Student: What is the target?

Tutor: It is a leucine rich repeat variant protein from Pseudomonadota, possibly a single domain of it. The site spans several helices and their loops, mixing aromatic side chains with charged ones.

Student: The target sequence is MIHSAEEFIALRDSDNKEEYDRSAFEEAPLAVWRDLIQRYPDYRRWVAHNKTVPVEILAELCNYGPDIRQFVATKRRLSRELFILLSQDPAATVRQSIAANKKTPLDILQSLAKDEDADIADSATRNAGKRSCGANGLLSARK

The starting minibinder, 64 residues long, is MTDDELERVLSVARSEKYNLDQLKRFLEALASNPEARAAFRAGISFGLRPDEVIDALLDILEDD

How are its mutants judged?

Tutor: Every structure and every change in binding here is a computer prediction, with nothing measured at the bench. Each mutant is compared with the parent sequence, the best design so far.

Student: Take E52Q. Binder E52, in helix 4, forms a salt bridge with target R12 and rests against Y20.

Tutor: Predicted affinity falls steeply, and the mutant has no reliable docked position. Glutamine keeps the shape but drops the charge, so the salt bridge probably matters.

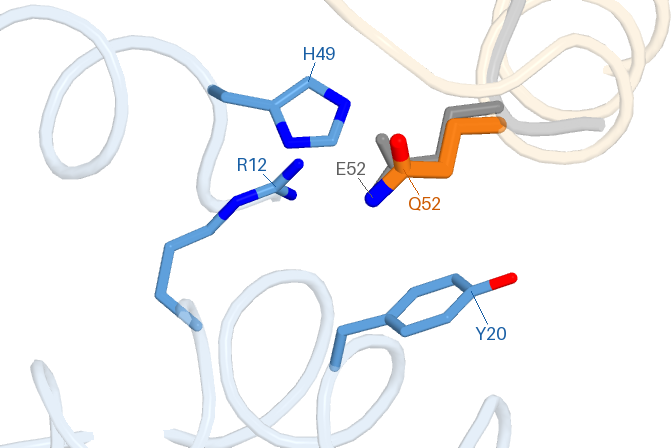
E52Q near target R12, Y20 and H49, with the old side chain gray, the new one orange and target residues blue. Each close-up shows one of several predicted models, with close polar atoms joined by dashes; a bond that most other predictions lack is treated as absent in the text.

Student: What about E52L+D64N? Binder D64, at the chain's end, pairs with target R76 and K102.

Tutor: It scores far below the parent sequence, with no trustworthy placement. Both swaps remove an acid facing positive charge, and this mutant cannot separate their effects.

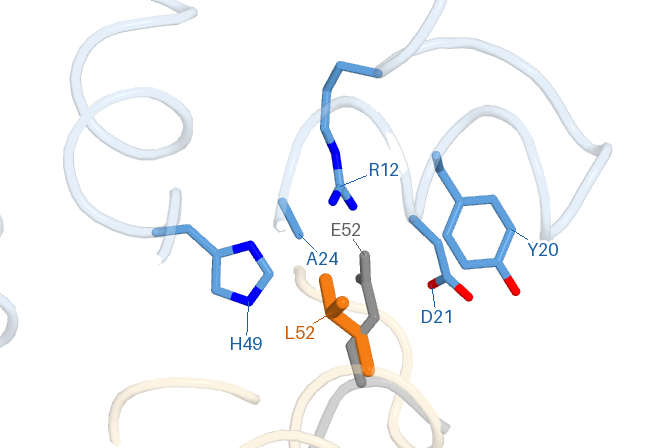
E52L beside target R12, Y20 and H49.

Student: And L48Y? This binder loop leucine lies against target W46 and H49.

Tutor: It is far inferior by the score, and its binding mode is uncertain. Tyrosine may be too bulky beside those rings.

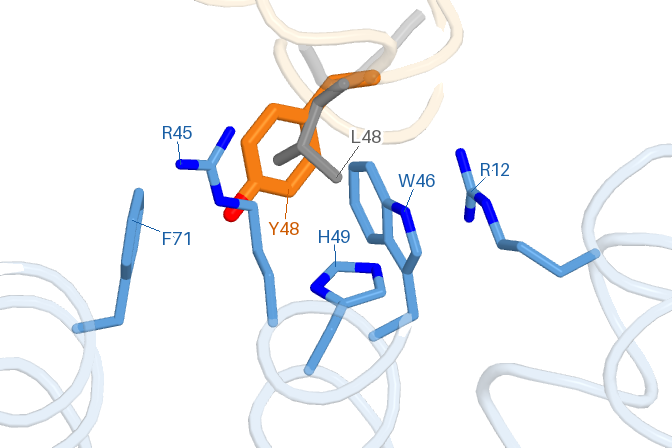
L48Y with target W46, H49 and F71.

Student: How does E52L do alone, replacing the acid next to target R12 and Y20?

Tutor: Predicted affinity falls sharply, again without a dependable arrangement, so this swap suffices for a large loss without D64N. Neither a polar nor a greasy neutral residue substitutes, which points to the charge.

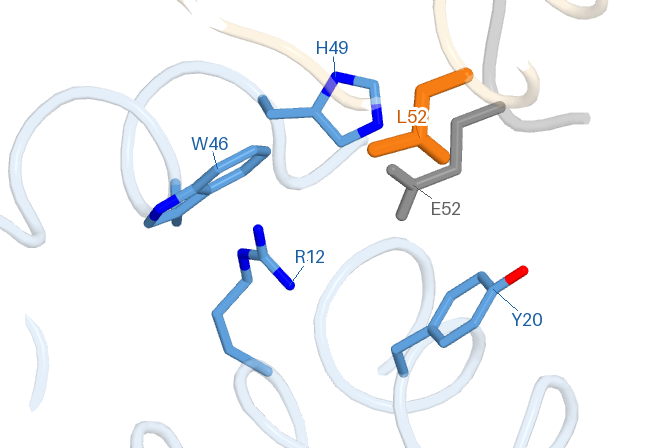
E52L among target R12, Y20, W46 and H49.

Student: In helix 4, binder D63 makes a salt bridge with target R76. What does D63Y do?

Tutor: It scores level with the parent sequence and is not kept. Tyrosine leans on R76 and K103 and hydrogen bonds to K103, perhaps offsetting the lost pairing.

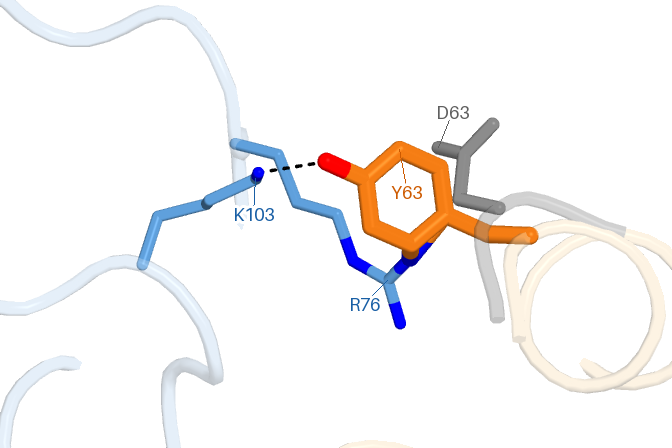
D63Y beside target R76 and K103.

Student: What of R49M? This binder loop arginine touches target Y20 and hydrogen bonds to the backbone of S14, close to the like charge of R12.

Tutor: Predicted affinity falls. Methionine still meets Y20, but the hydrogen bond goes, as does binder D55's salt bridge with target K17. Arginine's polar tip seems worth the nearby repulsion.

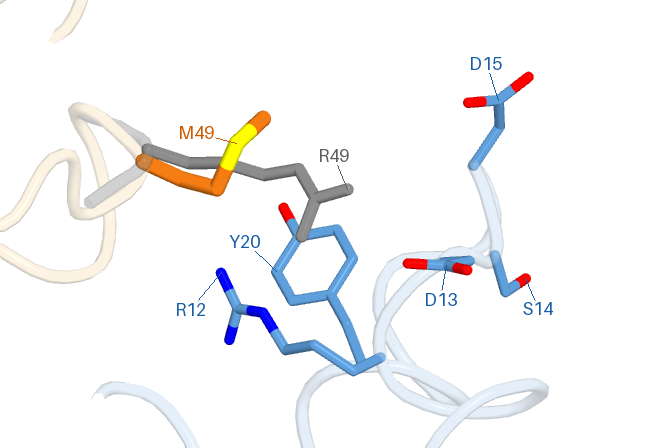
R49M near target R12, S14 and Y20.

Student: And R49V, at that same contact with target S14 and Y20?

Tutor: This mutant scores far below the parent sequence and cannot be placed with confidence. Valine lacks both the polar tip and methionine's reach, which may explain the larger drop.

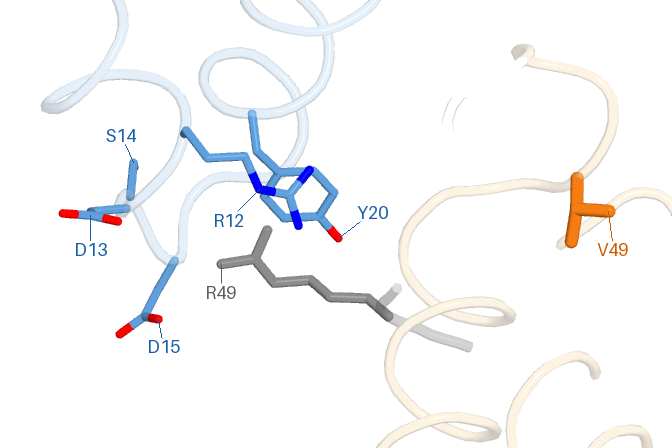
R49V with target S14, D15 and Y20.

Student: Binder P34, in helix 3, only grazes target A100 and K130. How does P34A fare?

Tutor: Predicted affinity rises, and this becomes the parent sequence. Alanine merely brushes A100, while binder R49 gains a salt bridge with target D15. The local contacts don't explain the gain, though removing proline may let the helix settle differently.

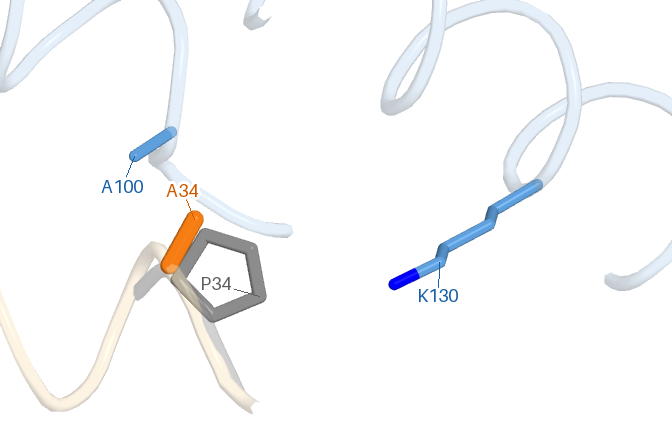
P34A near target A100 and K130.

Student: What about E35Y? Binder E35 pairs with target R76, lies against A100, N101 and K102, and hydrogen bonds to the K102 backbone.

Tutor: It is inferior by the score. Tyrosine moves onto target Q96, S97 and A100, and the binder shifts. Despite new polar contacts, binder A42 loses target F71, and binder F46 loses its packing on target R45 and I68. That disturbed packing is the likely cost.

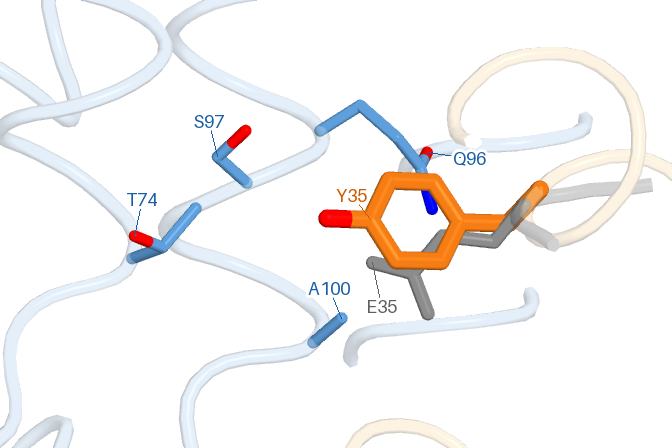
E35Y with target T74, Q96, S97 and A100.

Student: And F46L? Binder F46, in helix 3, sits against target R45, A48, D67, I68 and F71.

Tutor: It scores above the parent sequence and replaces it. Leucine keeps target R45, I68 and F71, with a backbone hydrogen bond to R45. Binder S45 now hydrogen bonds to target D67, and binder E52 reaches target H49. A smaller hydrophobic side chain may let its neighbors approach more closely.

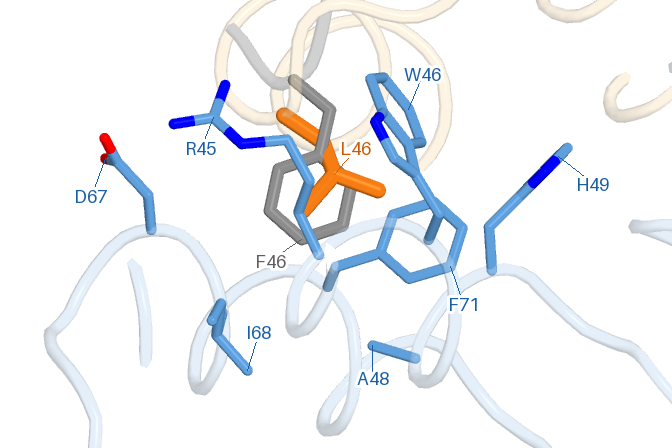
F46L among target R45, D67, I68 and F71.

Student: Consider S32D+E35W. Binder S32 has no lasting target contact, while E35 retains its hold around target R76 and K102.

Tutor: Predicted affinity holds steady, so neither swap is kept. Binder D32 stays out of contact, and binder D64 loses its pairing with target R76. Tryptophan covers target R76, A100, N101 and K102 and hydrogen bonds to the T74 backbone. Unlike tyrosine, it stays on glutamate's patch, which may be why it is tolerated.

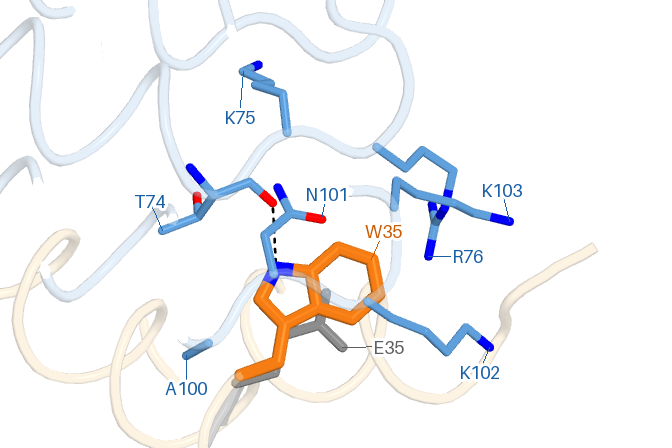
E35W beside target T74, R76, A100 and K102.

Student: What does S45T do to the binder serine that hydrogen bonds to target D67?

Tutor: The two versions score alike, and serine stays. Threonine trades the bond for simple contact with D67, apparently an even exchange.

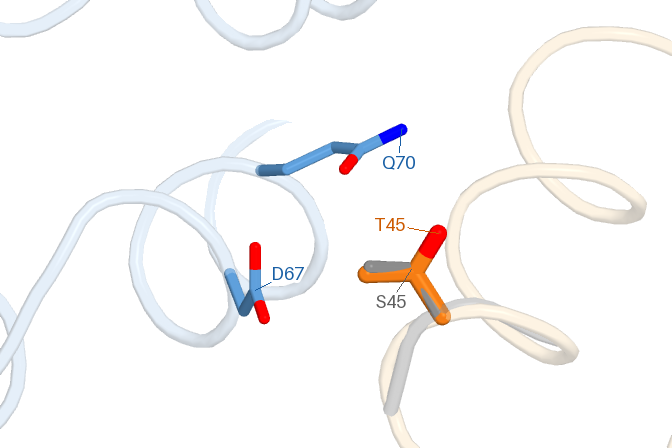
S45T near target D67 and Q70.

Student: Binder A42, in helix 3, nestles against target Q70 and F71. What about A42K?

Tutor: Predicted affinity falls a long way. Lysine touches only Q70, the binder shifts, and its E35 loses target R76, A100 and N101. A long, charged side chain probably cannot fit where alanine does.

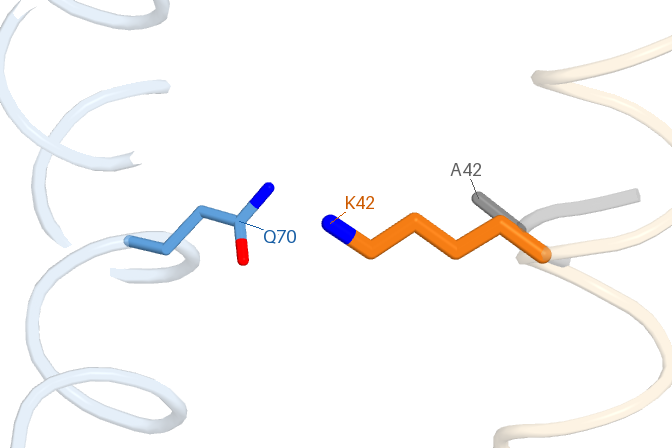
A42K beside target Q70.

Student: And A34R+G43S? These binder residues just skim target A100 and F71, respectively.

Tutor: The score hardly moves, and neither is adopted. Serine still only skims F71. Arginine pairs with target D122 and hydrogen bonds to S123, but nearby positive charges on target R126 and K143 may cancel the benefit.

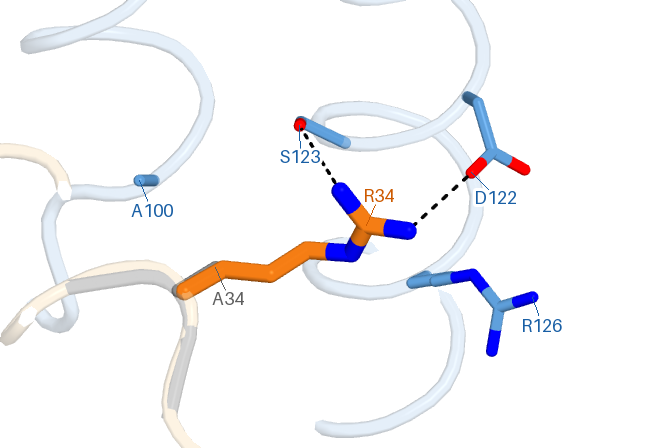
A34R with target D122, S123 and R126.

Student: The binder's own K17, in a loop, lies near the target's K17. How does K17E compare?

Tutor: Predicted affinity is essentially unchanged, so lysine remains. Glutamate makes no persistent target contact, suggesting the repulsion matters little.

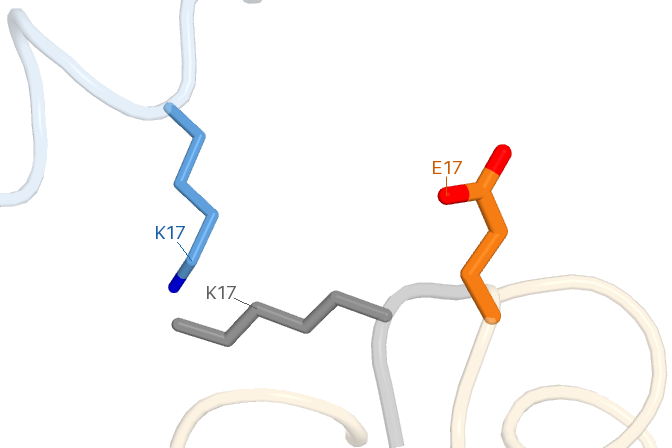
Binder K17E near target K17.

Student: What about A39V+L48A? Binder A39, in helix 3, scarcely meets target T74, while L48 now lies against target W46, H49 and F71.

Tutor: The pair is superior by the score and becomes the parent sequence. Valine presses on T74, alanine makes only faint contact with W46 and H49, and binder L46 reaches target H49. Filling one gap while making room elsewhere is plausible, and fits the L48Y result, but neither swap can be credited alone.

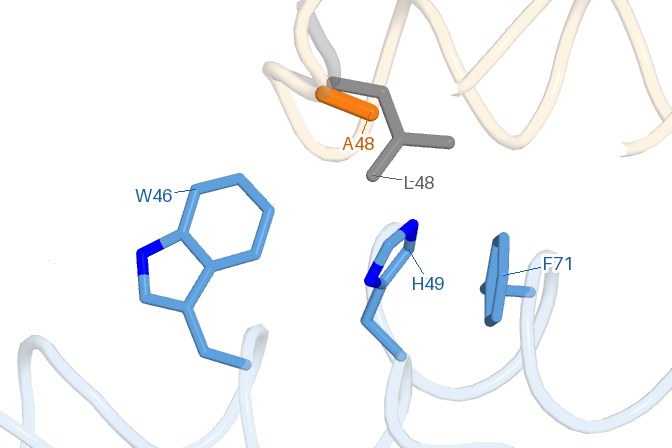
L48A beside target W46, H49 and F71.

Student: And G43S+D64Q? Binder G43 is barely in reach of target F71, and D64 pairs with target R76 and K102.

Tutor: Predicted affinity falls, so both are dropped. Serine adds little contact. Glutamine gives up the salt bridges for a backbone hydrogen bond to K102, and binder I60 loses its backbone bond to target R76. Since G43S appeared in a neutral pair earlier, D64Q is the likelier cause, though it is not isolated.

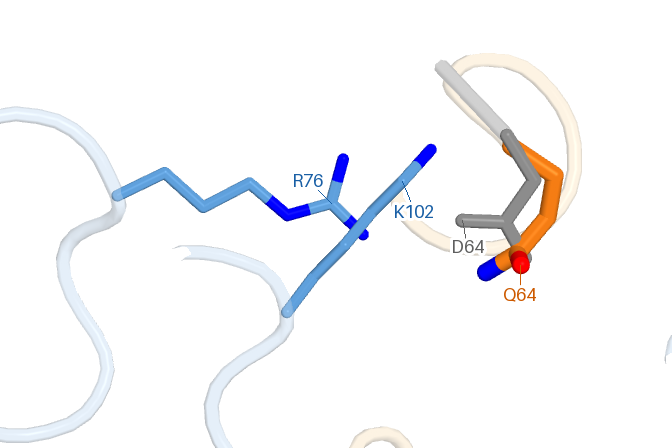
D64Q near target R76 and K102.

Student: Which design comes out best?

Tutor: The one carrying P34A+A39V+F46L+L48A, which scores far above the start and has a confidently predicted interface. Its sequence is MTDDELERVLSVARSEKYNLDQLKRFLEALASNAEARAVFRAGISLGARPDEVIDALLDILEDD

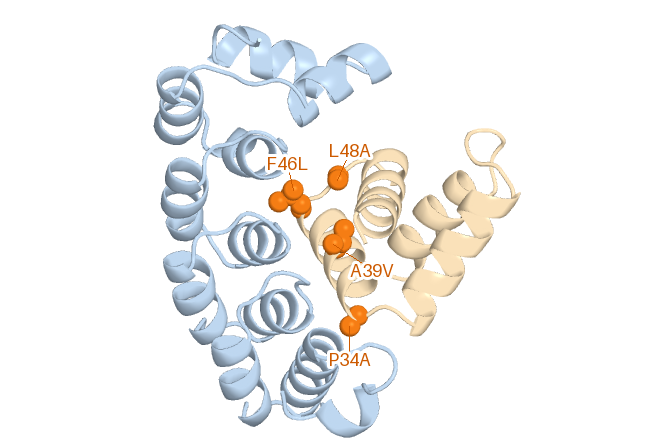
The final complex, with the target pale blue, the binder pale orange and side chains that differ from the start as orange spheres.

Student: What does this target want from a binder?

Tutor: The predictions favor compact hydrophobic packing flanked by charge pairs. In the middle, they favor leucine at binder 46 against target R45, I68 and F71, and alanine at 42 against target Q70 and F71. Valine at binder 39 and alanine at 48 are favored as a pair, and alanine is preferred to proline at 34.

On one flank, they favor glutamate at binder 52 for target R12 and arginine at 49 for target S14, D15 and Y20. Binder D51 and D55 also pair with target K17, though neither is varied. On the other flank, binder E35 and D64 meet target R76 and K102, with tryptophan tolerated at 35 alongside S32D.

The changes to avoid, by these predictions, are neutral residues at binder 52 and probably 64, hydrophobic replacements at 49, lysine at 42, and tyrosine at 35 or 48.